# Editing a minibinder against an antibiotic biosynthesis monooxygenase

The target is an antibiotic biosynthesis monooxygenase from Actinomycetes.

Target sequence: MASVVKINVLTVPAEMRDDLERRFAGRAGTVETADGFEWFELLRPVEGTDRYLVYTRWRSEEDFQRWSGQGHGQGQAEVWTFDVVQSAGPAAS

Starting binder sequence: MKILDVADRILDYLRRQDIPQEDKDFLVRVVEHMKREVKKEGIEELDPETRKSLYKVQSLLFFSLLVNVGFEAANKFRDFFERLMAQ

Predicted complex (target, then binder):
Amino acid sequence: MASVVKINVLTVPAEMRDDLERRFAGRAGTVETADGFEWFELLRPVEGTDRYLVYTRWRSEEDFQRWSGQGHGQGQAEVWTFDVVQSAGPAAS
Amino acid sequence: MKILDVADRILDYLRRQDIPQEDKDFLVRVVEHMKREVKKEGIEELDPETRKSLYKVQSLLFFSLLVNVGFEAANKFRDFFERLMAQ
Repeated sequence: MASVVKINVLTVPAEMRDDLERRFAGRAGTVETADGFEWFELLRPVEGTDRYLVYTRWRSEEDFQRWSGQGHGQGQAEVWTFDVVQSAGPAAS
Repeated sequence: MKILDVADRILDYLRRQDIPQEDKDFLVRVVEHMKREVKKEGIEELDPETRKSLYKVQSLLFFSLLVNVGFEAANKFRDFFERLMAQ
């Protein structure tokens, strides 16, 4: 089964970017302890977009759904979903 | 309902929440930033474009609550926001 990537897309006022980054960096590893969690990155826009991306990778869609607490009602957060079809790390140095 | 009235309702909601003050302060600053931009642009009505902008603010508030406070707080805000937008 392929890993799943969830990207939360955030429009952050320019004057609040540093505060956002500090607050996310200050979170004690709540997502990192979730079963099925694989990777997290907060991506600051540099070129091509003005939106932050919160990249998370999960062993499965089910693991993500369990962590996110799929509740009732309509979440309006913009989330992009991908299957990981290929990945590679750096070769041995 | 006009966009500034929506913003004030969201601010009132956030100020009433029993969550850490530093988290609350950040969320309030997001909404106050939106109010300043709305006033600067002279925007008053909730047309489709303005509604889209409100949902961008909602997304940032929701995600910030989810990460920094927890799932229950985030969903409670989402339910409040949906009721507010239905008026």

Every structure and binding outcome here comes from computation rather than experiment.

## F62I

Q: How does the binder edit F62I change predicted binding to the target?

A: It leaves predicted binding about as is. Neither phenylalanine nor isoleucine makes steady contact with the target from this spot on binder helix 3, which probably explains the tie. The baseline, meaning the best design so far, remains the starting sequence.

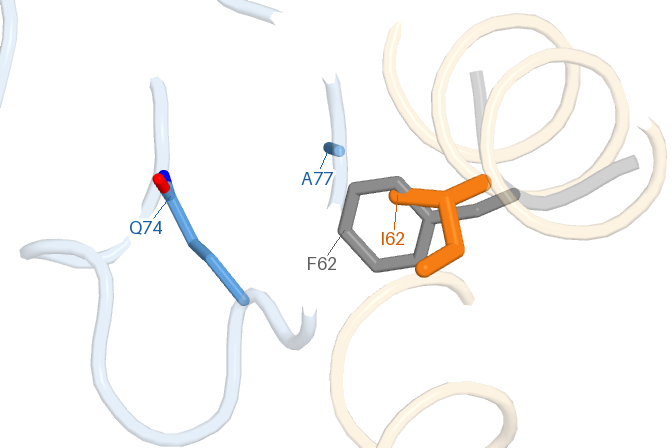
F62I with target Q74 and A77, showing the old side chain in gray, the new one in orange and target residues in blue. In every panel, a dashed line is a polar contact in that particular model; a bond that most other predictions lack is treated as absent in the text.

## N75K

Q: What is the expected binding outcome of N75K relative to the baseline?

A: Likely comparable. On binder helix 4, N75 only grazes target G69 and G71, and lysine finds no lasting partner. There seems to be little to lose here, and the longer, charged side chain adds no contact. The edit is not kept.

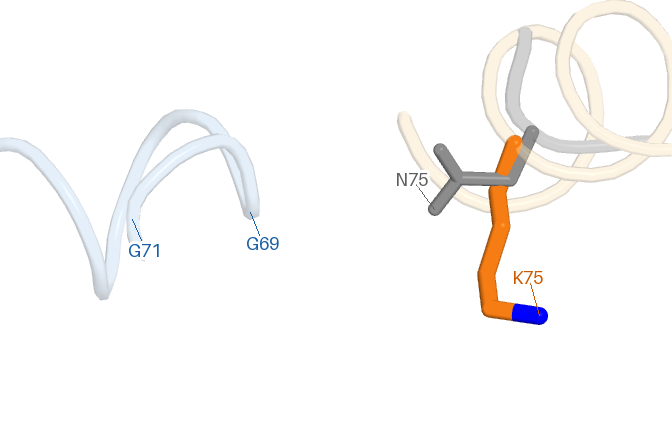
N75K with target G69 and G71.

## Y55Q

Q: True or false: would the Y55Q mutant outperform the baseline?

A: False, the two are predicted to tie. Y55 on binder helix 3 rests against target Q76, whereas glutamine only brushes target G75 and Q76. Elsewhere, binder R78 gains packing against target H72 and Q76, binder E82 hydrogen-bonds to that same Q76, and binder N68 leaves target R27. These shifts may cancel out, and tyrosine stays.

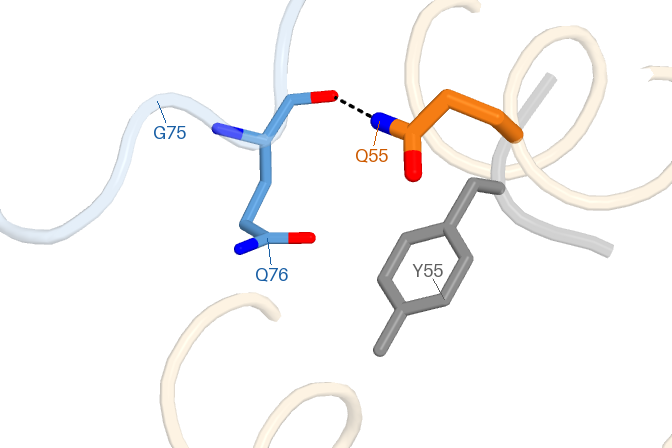
Y55Q with target G75 and Q76.

## L60D

Q: Briefly, what does L60D do to predicted binding?

A: It impairs it severely. L60 on binder helix 3 sits against the hydrophobic target residues L10 and V12. The mutant cannot be placed reliably on the target, so its contacts are unknown. A likely cause is the cost of stripping water from a charged aspartate to set it against a nonpolar patch. Leucine stays.

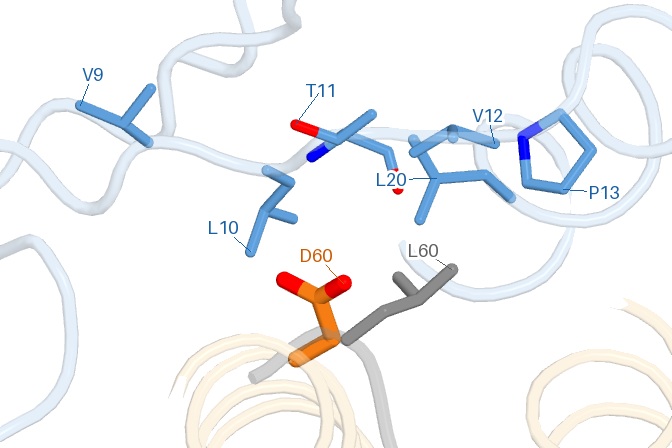
L60D with target V9, L10, T11, V12, P13 and L20.

## R78K

Q: True or false: would R78K boost predicted affinity?

A: False; predicted affinity stays about level. R78 on binder helix 4 hydrogen-bonds to the backbone of target H72 and lies against target Q74 and G75. Lysine instead bonds to the backbone of target G73 and meets target H72 and G75. Either long, positive side chain appears to suit this loop. The baseline keeps arginine.

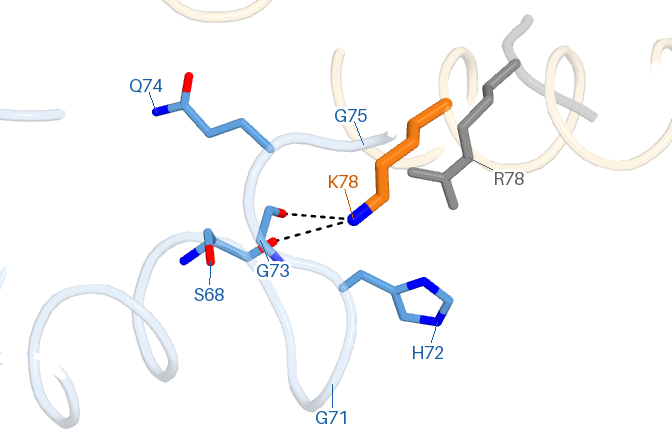
R78K with target residues including H72, G73, Q74 and G75.

## Y55L

Q: How does Y55L change modelled binding?

A: It leaves it much the same. The binder gives up tyrosine's packing against target Q76, and leucine makes only a glancing contact with target A77. Together with Y55Q, this suggests that the aromatic ring is dispensable here. The edit is set aside.

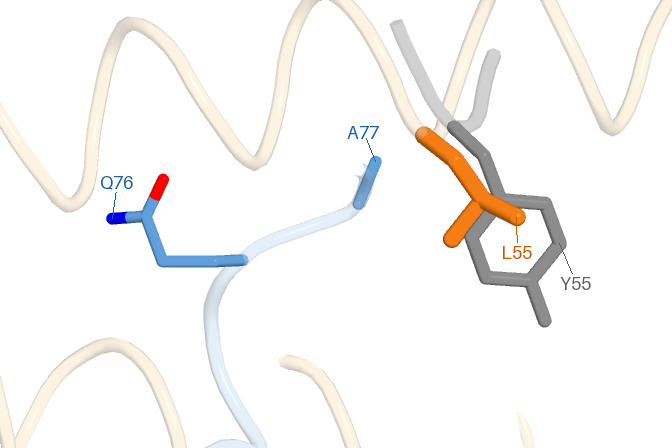
Y55L with target Q76 and A77.

## K56R

Q: What binding outcome is expected for K56R against the baseline?

A: Likely comparable. On binder helix 3, lysine and arginine both lean on target T11, and both put a positive charge near the positive target R51. The swap preserves the contact without relieving the possible repulsion, which fits a tie. Lysine stays.

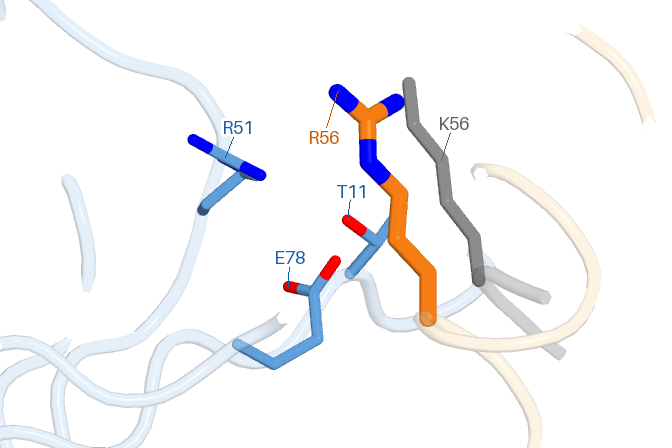
K56R with target T11, R51 and E78.

## V67Y

Q: True or false: would the V67Y mutant outperform the baseline?

A: True, it is predicted to bind far better. V67 on binder helix 3 touches target F24 and R27. Tyrosine keeps the first of these, reaches target N8, V31, F40, V54, T56 and W67, and hydrogen-bonds to N8. Its large ring probably fills a mostly hydrophobic pocket that valine is too short to occupy, while its hydroxyl finds a polar partner.

Nearby, binder F63 trades target F24 for A77 and V79, and binder S59 loses its packing against target A77. Binder E22 now rests against target R23 in place of a backbone hydrogen bond. V67Y is carried forward as the new baseline.

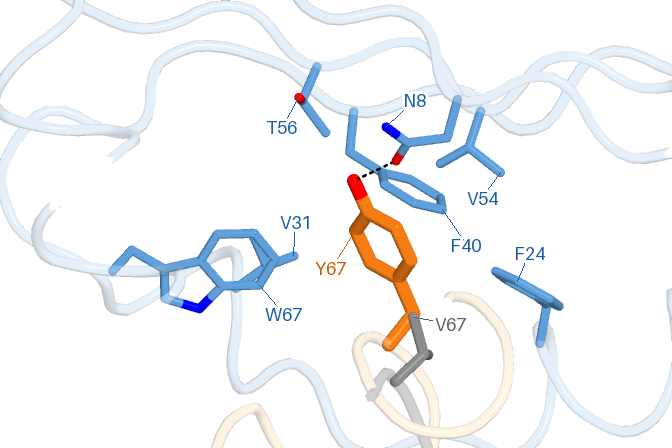
V67Y with target N8, F24, V31, F40, V54, T56 and W67.

## R29Y

Q: Briefly, what does R29Y do to predicted binding?

A: It impairs it. R29 on binder helix 2 forms a salt bridge with target D19. Uncharged tyrosine cannot, and settles against target M16. Binder F26 also loses that methionine, and binder L60 loses target L10 and V12. The new contact apparently fails to repay the lost charge pair and packing, so arginine stays.

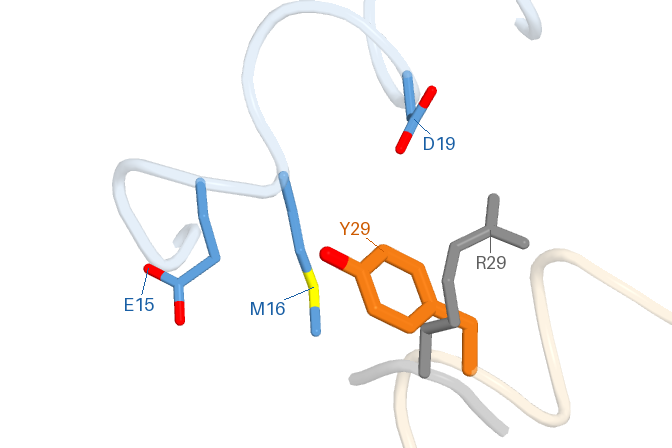
R29Y with target E15, M16 and D19.

## F26M

Q: True or false: would F26M boost predicted affinity?

A: False; predicted affinity goes down. F26 on binder helix 2 spreads across M16, D19, L20 and R23 on a target helix. Methionine retains the charged members of that set but loses the hydrophobic M16 and L20. A slender, flexible chain probably covers this surface less well than a flat ring. The edit is dropped.

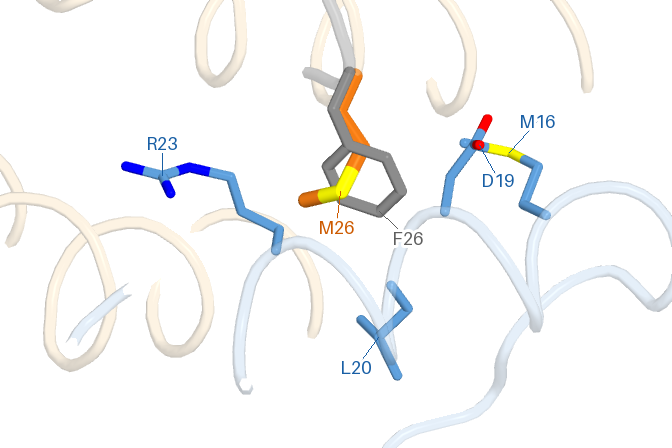
F26M with target M16, D19, L20 and R23.

## H33P

Q: How does H33P change predicted binding?

A: It erodes it. H33 on binder helix 2 touches target P13 and hydrogen-bonds to target E15. Proline touches both but cannot donate that bond. Binder V30 also loses target M16, and binder Y67 loses its packing against target N8. The missing bond and proline's tendency to distort a helix may both contribute. Histidine stays.

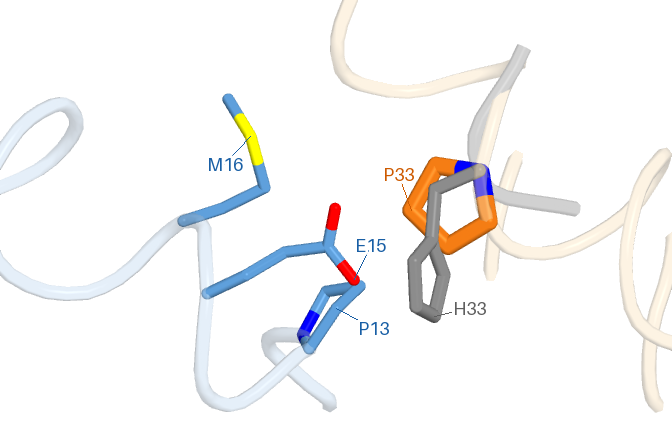
H33P with target P13, E15 and M16.

## S59L

Q: What is the expected binding outcome of S59L relative to the baseline?

A: Likely impaired. In this baseline, S59 on binder helix 3 hydrogen-bonds to the backbone of target E78. Leucine merely presses against that residue, and binder F63 loses target A77. A small polar side chain seems to suit this stretch of target backbone better than a bulky nonpolar one. Serine stays.

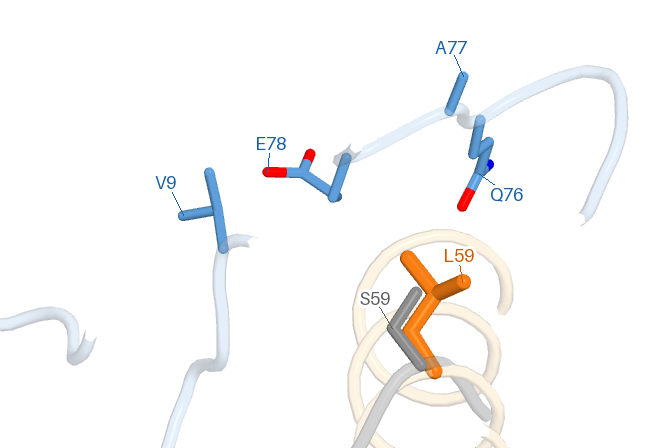
S59L with target V9, Q76, A77 and E78.

## F71P

Q: True or false: would the F71P mutant outperform the baseline?

A: True, it is predicted to bind better. F71 on binder helix 4 lies against target S68 and G69, while proline meets target W67 and S68. Binder S59 regains target A77, although binder E37 comes near the similarly negative target E15.

Proline's compact ring often sits well against tryptophan. This position is also near the start of its helix, where proline is usually tolerated, which may explain the contrast with H33P. F71P joins V67Y in the baseline.

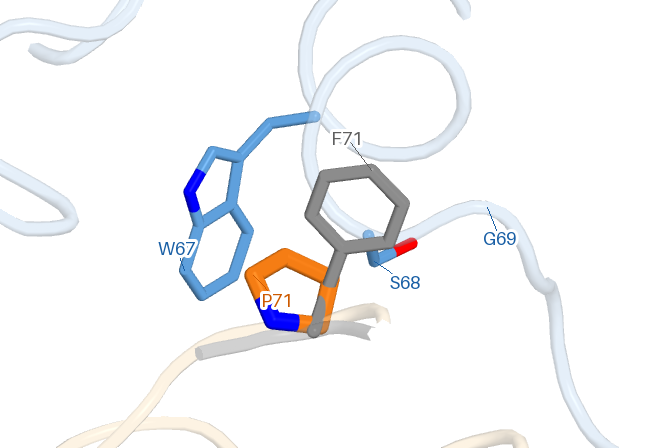
F71P with target W67, S68 and G69.

## E22M

Q: Briefly, what does E22M do to predicted binding?

A: It has no clear effect. On binder helix 2, glutamate and methionine both lie alongside target R23. The negative charge seems unnecessary at this position, perhaps because neighboring binder D23 can pair with that arginine. The baseline keeps glutamate.

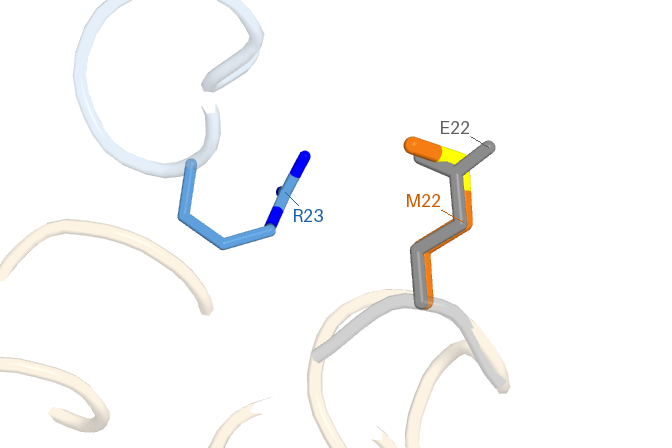
E22M with target R23.

## K56N

Q: True or false: would K56N boost predicted affinity?

A: False; predicted affinity falls. Like lysine, asparagine touches target T11, but binder L60 loses target V12. Since arginine is tolerated, a long or positive side chain may help here, though the contacts do not settle why. Lysine stays.

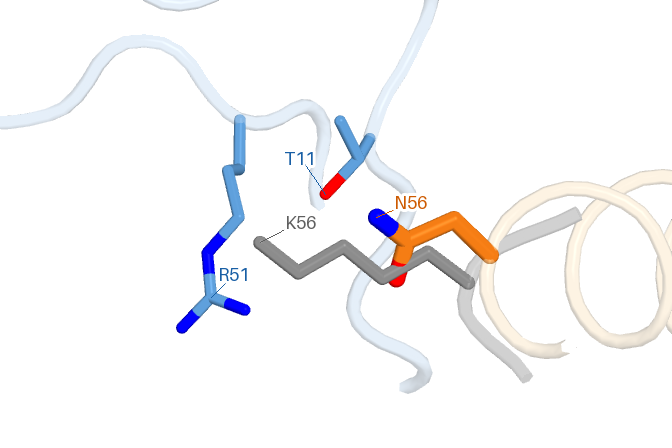
K56N with target T11 and R51.

## F63T

Q: How does F63T change modelled binding?

A: It boosts it. F63 on binder helix 3 contacts target N8, L10, A77 and V79. The smaller threonine fits against target N8, L10 and V54 and hydrogen-bonds to N8. Its hydroxyl and methyl groups plausibly match this mixed polar and nonpolar strand surface.

Surrounding shifts may also matter. Binder Q58 gains packing against target Q76 and a hydrogen bond to the backbone of target A77, while binder S59 bonds to the backbone of target E78. In exchange, binder L60 loses target V12 and binder Y67 lets go of target N8. F63T joins V67Y and F71P in the baseline.

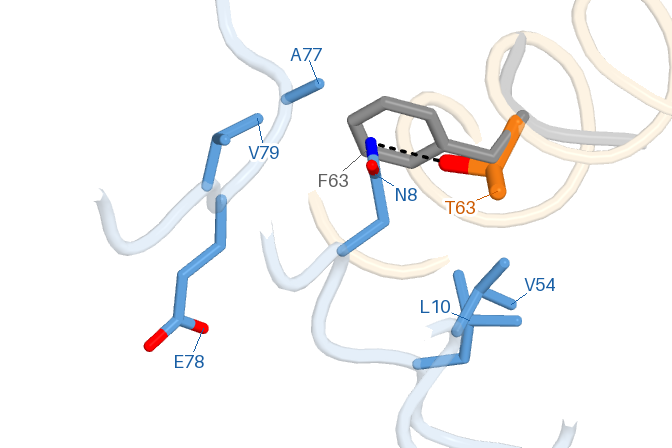
F63T with target N8, L10, V54, A77, E78 and V79.

## Y67K

Q: What binding outcome is expected for Y67K against the baseline?

A: Likely impaired, and by a wide margin. Binder Y67 now nestles among target V31, F40, V54, T56 and W67 and hydrogen-bonds to T56. Lysine also makes that bond and picks up target F24, but loses target V31, F40 and W67. Binder N75 loses its hydrogen bonds to target Q70 and the G69 backbone. Removing the ring and putting a charge in a largely nonpolar pocket probably both hurt. Tyrosine stays.

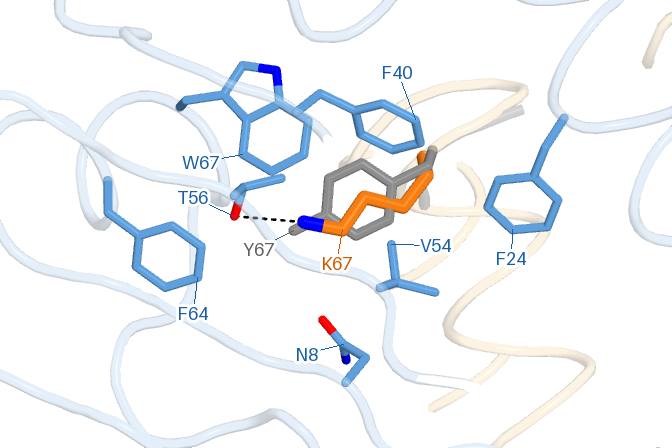
Y67K with target N8, F24, F40, V54, T56, F64 and W67.

## F26Y

Q: True or false: would the F26Y mutant outperform the baseline?

A: False, a tie is predicted. Tyrosine keeps phenylalanine's contacts with target D19, L20 and R23 but loses target M16, and binder N75 loses its bond to the backbone of target G69. Comparison with F26M suggests that an aromatic ring reaching target L20 matters more than the M16 contact. The edit is not kept.

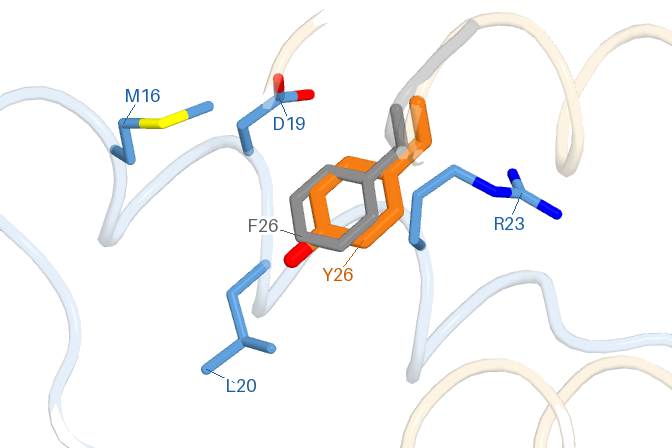
F26Y with target M16, D19, L20 and R23.

## T63E

Q: Briefly, what does T63E do to predicted binding?

A: It impairs it severely. Like threonine, glutamate hydrogen-bonds to target N8 and touches target L10, but it loses target V54. Binder Q58 and S59 lose their bonds to the target backbone, and Q58 also leaves target Q76. New packing of binder Y67 against target F24 and binder N68 against target R23 does not compensate. A longer, charged side chain probably fits this partly hydrophobic site poorly. Threonine stays.

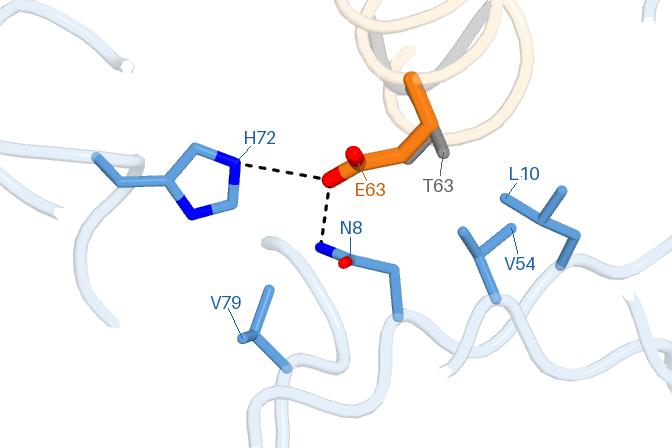
T63E with target N8, L10, V54, H72 and V79.

## The resulting design

The best design overall carries F63T, V67Y and F71P. It is predicted to bind far better than the start, and its interface is modelled with confidence.

Final binder sequence: MKILDVADRILDYLRRQDIPQEDKDFLVRVVEHMKREVKKEGIEELDPETRKSLYKVQSLLFTSLLYNVGPEAANKFRDFFERLMAQ

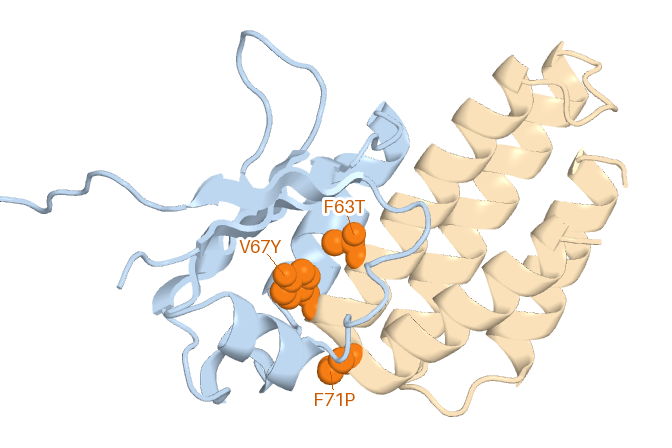
The whole final complex, with the target in pale blue, the binder in pale orange and side chains that differ from the start as orange spheres.

## What this target wants from a binder

The predictions favor an interface anchored on binder helix 3. Position 67 does best with tyrosine, whose ring occupies the pocket around target V31, F40, V54 and W67. Position 63 favors small, neutral threonine, which bonds to target N8. Position 60 favors hydrophobic leucine against target L10, position 59 a serine that can bond to the target backbone, and position 56 lysine or arginine over asparagine.

On binder helix 2, the predictions favor an aromatic ring at 26 over target L20, arginine at 29 paired with target D19, and histidine at 33 bonded to target E15. Early in helix 4, they favor proline at 71 beside target W67. Binder positions 22, 55, 62, 75 and 78 tolerate the replacements tried.

Above all, the predictions argue against the charged side chains tried at binder positions 60, 63 and 67, even where a hydrogen bond survives. They also disfavor bulky leucine at 59, proline within the helix at 33, and giving up the ring at 26 or the salt bridge at 29.